# Substitutions in a minibinder against a DUF2255 family protein

Our target was a DUF2255 family protein from Microbacteriaceae, possibly a single domain of it.

Target sequence: MASTFSDDELRTIGDEDEVVLTARRADGSLGPSATIWIVRVGDEVFVRSAYGSGNRWFARALRAGAGHVTIGAVSRDTVFEDASAGTAHPADAAAVDAAYHAKYDGHYPKQYVDPVVDAASHSATLRVLPA

The site was built largely from loops, with strands and helices alongside. It offered aromatic rings, polar groups and charged side chains to a helical binder of 71 residues.

Starting binder: SDKEELEAQYELILEAVRKAIRELGGKVSKEEIIPFIRFVFKSQFSDDPEFKEEYKKLYERMKREVLEDLR

Folding the sequences together gives this model.
């Protein structure tokens, strides 16, 4: 029953810079949050771990496979899927790179964007789906 | 250990910040680099209450080290 976000939700995801992303603990409660960037590619939604996969939020989200996101007015329970290069269901890395560039290049200097459009980030990519 | 993981992450991020400064020609003002360091820490050292004070110490340490590089 995981599906796509609505058109209104996708518009918000396209417009808002930051997501507050939280993985669900084994007992069903929400763990610590991370405030990170988020992009859409059509009706698909992705986040990336800058500077590689060692971020604790990324590891938590992968282990849990479930959590919650807040993006402006959007607040949803979510499923997280590993979309890293070389995994079972990889993202189209070039399309995701293009989405980051389109959304953030006009607002942030190059050094802010580079770490989410490089090889390390391709290997640390998470697909976000509504629960 | 958690301490070893935090130190390894710190060193990785410090090198990334130094690389960014080198790519900007090494002529980066405090007004340009401190917001970048803060941005990086916000995304890399998430809101984890268990490590809140440690993250604050690492952030202050990185600011000192980077500002020394710029002298």
């Amino acid at each position: 029953m995981a599906s796509t976000f609505s058109d209104d939700e996708l518009r918000t995801i396209g417009d808002e810079d930051e997501v507050v992303l939280t993985a669900r603990r084994a007992d069903g409660s929400l763990g610590p949050s991370a405030t990170i960037w988020i992009v859409r590619v059509g009706d698909e939604v992705f986040v990336r771990s800058a500077y590689g996969s060692g971020n604790r939020w990324f590891a938590r989200a992968l282990r849990a496979g479930a959590g919650h996101v807040t993006i402006g007015a959007v607040s949803r329970d979510t499923v997280f899927e590993d979309a890293s290069a070389g995994t079972a269901h990889p993202a189209d890395a070039a399309a995701v790179d293009a989405a980051y560039h389109a959304k953030y290049d006009g607002h942030y200097p190059k050094q802010y964007v580079d770490p989410v459009v490089d090889a390390a980030s391709h290997s640390a990519t998470l697909r976000v789906l509504p629960a | 250990s958690d301490k070893e993981e935090l130190e390894a992450q710190y060193e990785l991020i410090l090198e990334a910040v130094r690389k960014a400064i080198r790519e900007l020609g090494g002529k980066v003002s405090k007004e340009e680099i401190i917001p970048f360091i803060r941005f990086v820490f916000k995304s890399q050292f998430s809101d984890d209450p268990e490590f809140k004070e440690e993250y604050k110490k690492l952030y202050e340490r990185m600011k000192r080290e980077v500002l020394e590089d710029l002298r």

Every structure and effect I describe came from computer prediction, with nothing measured.

At the outset, the binder's first helix lay against target Y51 and made salt bridges to R56. Its second helix reached target W37, Q111 and Y112, and the following loop met target P32, S33 and R60. Each step made substitutions in the best binder so far, which I'll call the reference.

## Step 1: L12H/F36A

L12H/F36A was expected to hurt binding badly. L12, in the first helix, had rested against target Y51. F36, in the second, had touched target Q111 and Y112, with a backbone hydrogen bond to Y112. The variant had no reliable placement, perhaps because both substitutions gave up nonpolar surface.

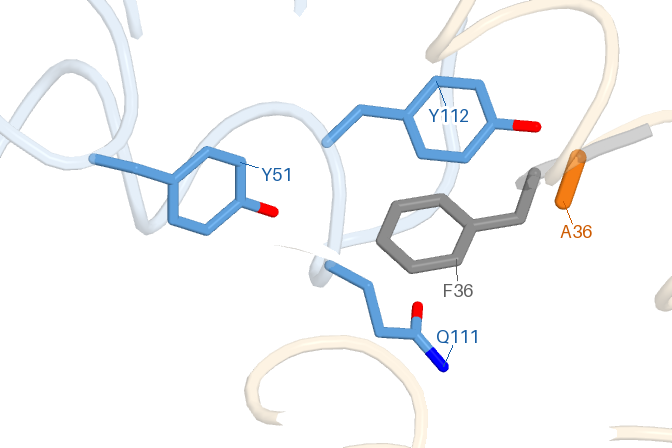
F36A is shown with the old side chain in gray, the new one in orange, and target Y51, Q111 and Y112 in blue. Throughout, dashed lines are the polar contacts of just the one model drawn; a bond that most other predictions lack is treated as absent in the text.

## Step 2: F36T/D48Y/P49V

With F36T/D48Y/P49V, the expected harm was again large, and the binder's position was uncertain. Threonine removed the ring at 36. In the loop, tyrosine removed the charge that had paired D48 with target R60, while valine replaced a rigid proline that had grazed target P32. Any of these could have mattered.

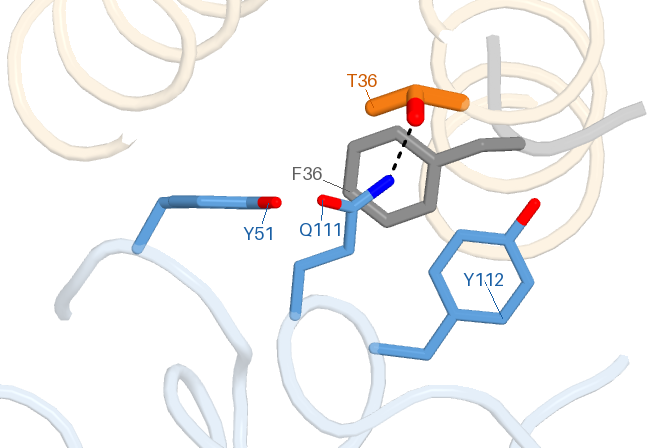
F36T appears beside target Y51, Q111 and Y112.

## Step 3: Q44L/D48F

Q44L/D48F was also expected to hurt severely. Q44, in the second helix, had hydrogen-bonded to target N55 and the A50 backbone, and touched Y51. Leucine kept only contact with N55. F48 leaned on target R56, giving up P32 and the R60 salt bridge. Nonpolar contact apparently made a poor replacement for these polar bonds.

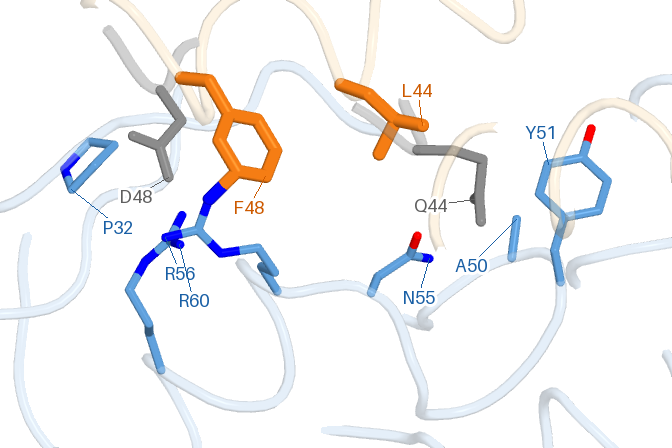
Q44L/D48F is drawn with target P32, A50, Y51, N55, R56 and R60.

## Step 4: Q9H/L12M/F39L

We could expect Q9H/L12M/F39L to hurt a great deal. In the first helix, Q9 had brushed target G54 and N55, and L12 had met Y51. F39, in the second helix, had lain against target W37 and Y112. No dependable complex emerged. Leucine may have fitted those rings less well than phenylalanine, although it was not tested alone.

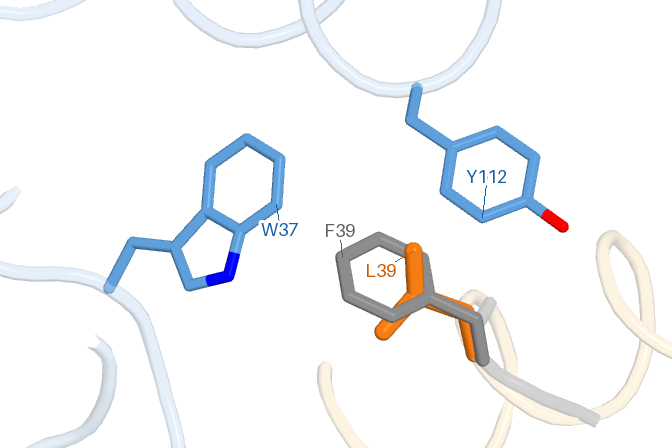
F39L sits near target W37 and Y112.

## Step 5: Q9N/E23G/Q44R

Q9N/E23G/Q44R was expected to hurt, though less drastically. N9 only skimmed target G54, and glycine removed a first-helix acid near target D114. R44 kept the hydrogen bond to the target's A50 backbone but lost the one to N55, along with the Y51 contact. Binder D47 also lost its backbone bond to target S33. These losses may have outweighed any relief from charge repulsion.

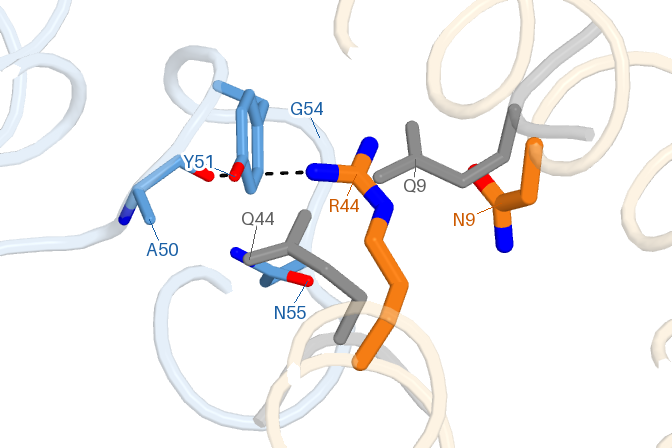
Q44R and Q9N are shown with target A50, Y51, G54 and N55.

## Step 6: Q9E/V40I/S43N

The expectation for Q9E/V40I/S43N was that it would hurt. E9 touched the target only lightly. In the second helix, I40 met target Y51 as valine had, and N43 gained a hydrogen bond to the target's T35 backbone where serine had made glancing contact. These contacts did not explain the decline.

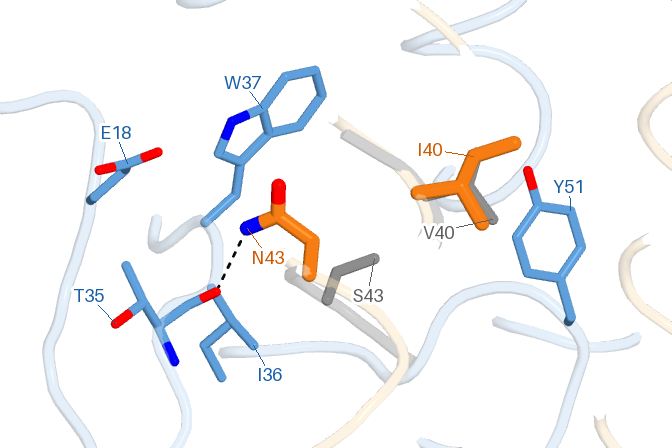
S43N and V40I appear among target E18, T35, I36, W37 and Y51.

## Step 7: Q44S/D47N/E54F

Q44S/D47N/E54F was expected to help, and it became the reference. S44 gave up glutamine's hydrogen bonds and only brushed the target. In the loop, N47 kept the backbone bond to target S33 and added another hydrogen bond and closer contact there. Position 54, in the third helix, had no lasting target contact before or after.

Elsewhere, binder L24 reached target Q111, and binder E23 no longer sat near the like charge of target D114. A neutral amide may have suited S33 better than an acid, but the three substitutions shared the credit.

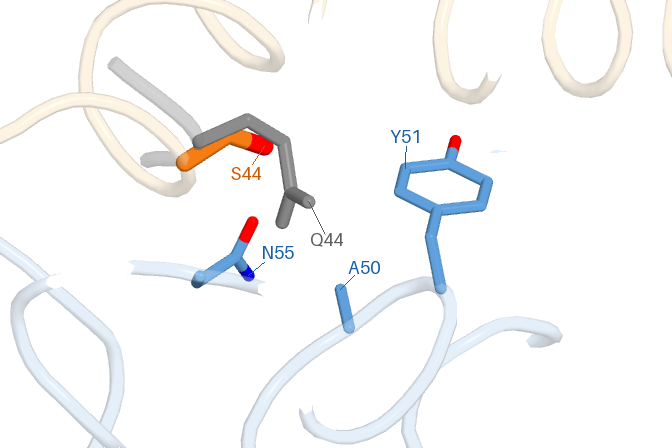
Q44S is drawn beside target A50, Y51 and N55.

## Step 8: K3E/D48E

K3E/D48E was expected to make little difference, so the reference stayed. Position 3, in the first helix, remained clear of the target. The longer E48 kept target P32 and R60 and added a salt bridge to R56, while binder N47 lost its extra hydrogen bond to S33. Gain and loss may have balanced.

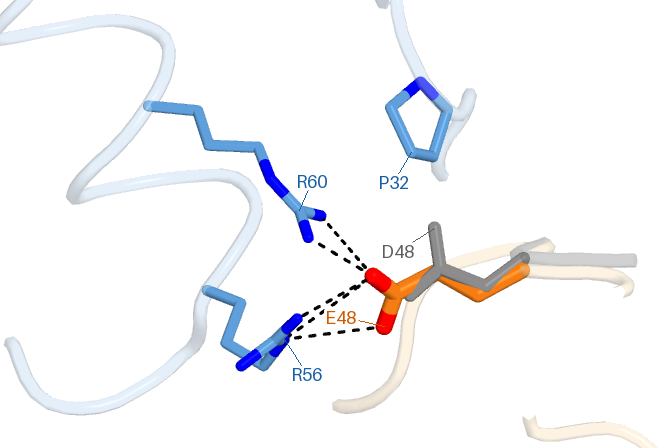
D48E is shown with target P32, R56 and R60.

## Step 9: Q9E/S44E

For Q9E/S44E, the expected effect was to hurt greatly. In this reference, Q9 had hydrogen-bonded to target N55, whereas E9 lay against R56. E44 gained contact with target Y51 and a bond to N55, but binder S43, S46 and N47 lost hydrogen bonds to target W57, R60 and S33, respectively. Fitting in a longer, charged side chain may have disturbed that neighboring stretch.

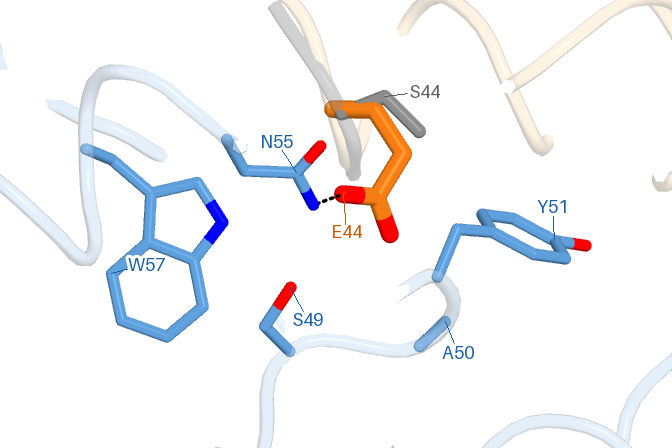
S44E appears among target S49, A50, Y51, N55 and W57.

## Step 10: D2L/F39L/N47H

D2L/F39L/N47H was expected to hurt heavily. It removed the first-helix acid paired with target R56, the ring facing target W37 and Y112, and the amide beside target S33. The binder could not be placed with confidence, as in the earlier variant carrying F39L, and the three effects could not be separated.

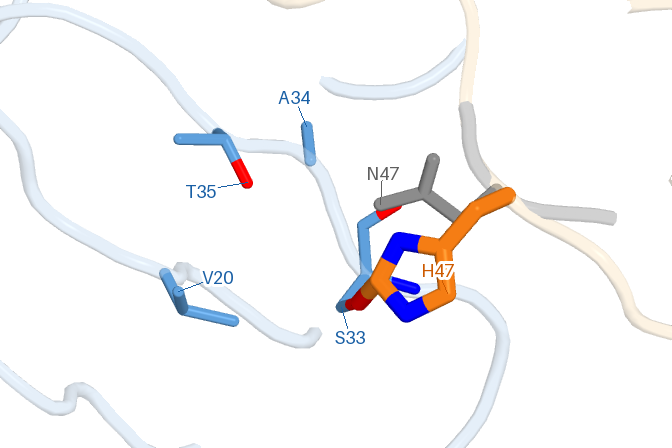
N47H is drawn near target V20, S33, A34 and T35.

## Step 11: L24M/F36Q/N47Y

Serious harm was expected from L24M/F36Q/N47Y. L24, in the first helix, and F36 had both touched target Q111, and N47 had bonded to target S33. The new arrangement was too uncertain to read. Polar glutamine may have been a poor stand-in for the ring at 36, and tyrosine brought considerable bulk to the loop.

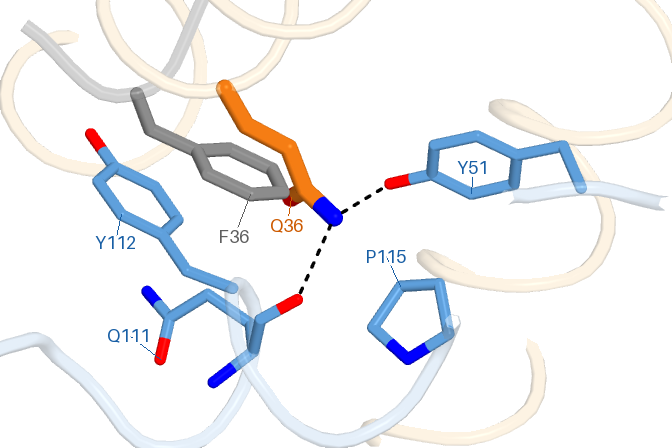
F36Q is shown beside target Y51, Q111, Y112 and P115.

## Step 12: E5H/F36D

E5H/F36D, too, was expected to hurt sharply, and it gave no trustworthy complex. In this reference, E5 in the first helix had only grazed target R56. That made F36D the likelier cause, since it put a small acid where a ring had covered target Q111 and Y112.

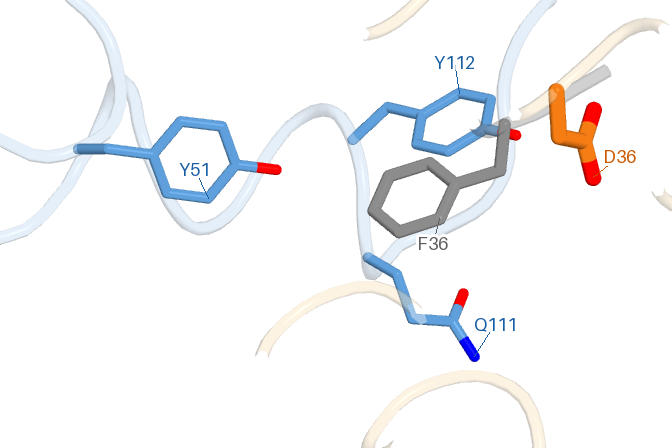
F36D appears with target Y51, Q111 and Y112.

## Step 13: L12F/F36L/N47F

L12F/F36L/N47F was expected to hurt by a wide margin. F12 gained fuller contact with target Y51 and reached G54. But L36 held target Y112 without Q111, F47 kept only the backbone bond to target S33, and binder D2 and D48 lost their salt bridges. Even nonpolar leucine seemed an incomplete replacement at 36, though the other substitutions clouded that inference.

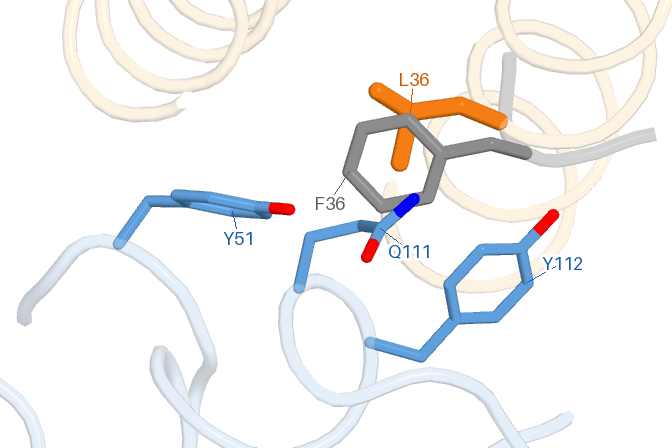
F36L is drawn against target Y51, Q111 and Y112.

## Step 14: Q9E/K42R

The pair Q9E/K42R was expected to hurt greatly. E9 lost glutamine's hydrogen bond to target N55, possibly because a carboxylate cannot donate one as an amide can. In the second helix, R42 kept lysine's salt bridge to target E18 but lost contact with T35. These modest changes only partly explained so large a decline.

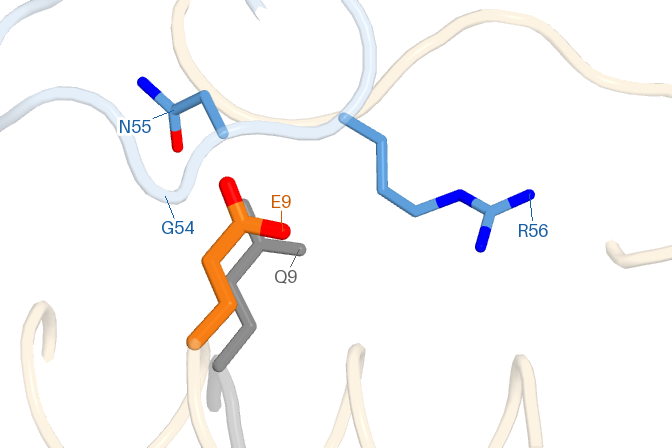
Q9E sits near target G54, N55 and R56.

## Step 15: A20L/V40A/D48T

A20L/V40A/D48T was expected to hurt. L20, in the first helix, met target Q111 more fully than alanine had, and A40 still touched target Y51. T48, however, lost target P32 and R60. The binder shifted, its E5 took over pairing with R60, and its L24 and F36 left Q111. Removing the loop's acid may have loosened an anchor.

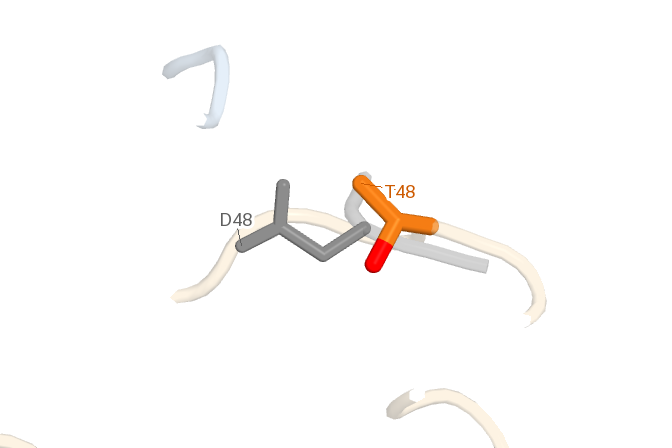
D48T is shown with the old binder laid onto the new pose and no target residue close enough to draw.

## Step 16: E5D/Q9G/N47K

E5D/Q9G/N47K was expected to hurt substantially. D5 still skimmed target R56, but G9 lost the bond to target N55, and glycine also tends to weaken helices. K47 kept only the backbone bond to target S33, while binder D48 lost its salt bridge to R60. A new positive charge beside that pair may have interfered.

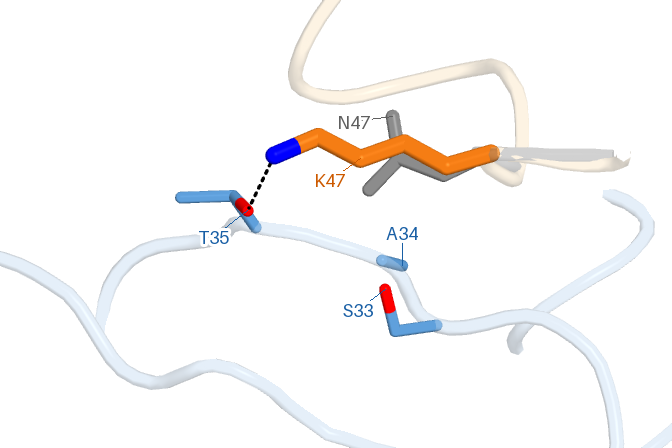
N47K appears beside target S33, A34 and T35.

## Step 17: P35A/S44N

P35A/S44N was expected to help, and it became the reference. A35, in the second helix, brushed target Y112 just as proline had. Where serine had made light contact, N44 settled against target Y51 and N55 and hydrogen-bonded to N55, although binder S43 lost its backbone bond to W57. The short amide plausibly fitted well, but alanine could also have contributed by changing the helix.

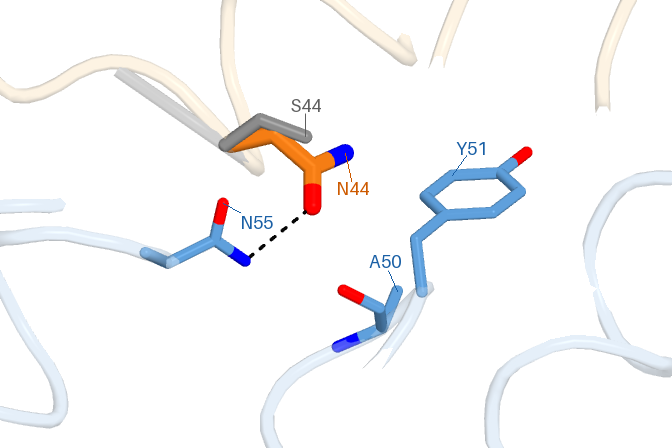
S44N is drawn with target A50, Y51 and N55.

## What this target wants from a binder

That last reference was the best overall. It carried P35A/Q44N/D47N/E54F relative to the start, and it was expected to bind far better, with a confidently predicted interface.

Final binder: SDKEELEAQYELILEAVRKAIRELGGKVSKEEIIAFIRFVFKSNFSNDPEFKEFYKKLYERMKREVLEDLR

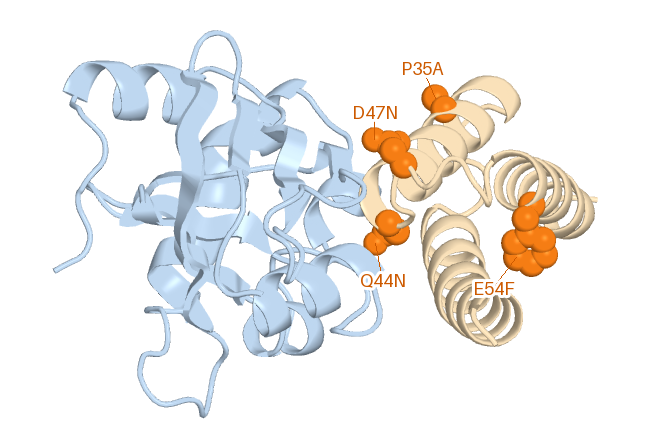
The whole final complex is shown with the target in pale blue, the binder in pale orange, and side chains that differ from the start as orange spheres.

Because substitutions always came in groups, the lessons are inferences. The predictions favored aromatic rings at binder positions 36 and 39, with F36 against target Q111 and Y112, and F39 against W37 and Y112. Every variant replacing either fared far worse. Nonpolar binder residues L12, I13 and A16 covered target Y51.

Around those contacts, the predictions favored neutral polar side chains: binder Q9 and N44 at target N55, and binder N47 at target S33. At 44, the improved designs carried small serine or asparagine, while those with leucine, arginine or glutamate declined. The favored charge pairs joined binder D2 to target R56, K42 to target E18, and an acid at 48 to target R60, with either aspartate or glutamate tolerated there.

The predictions argued against removing the two rings, putting glutamate at 9, adding bulk at 47 or losing the charge at 48. They also gave little reason to pursue a new contact at the cost of the hydrogen bonds and salt bridges around it.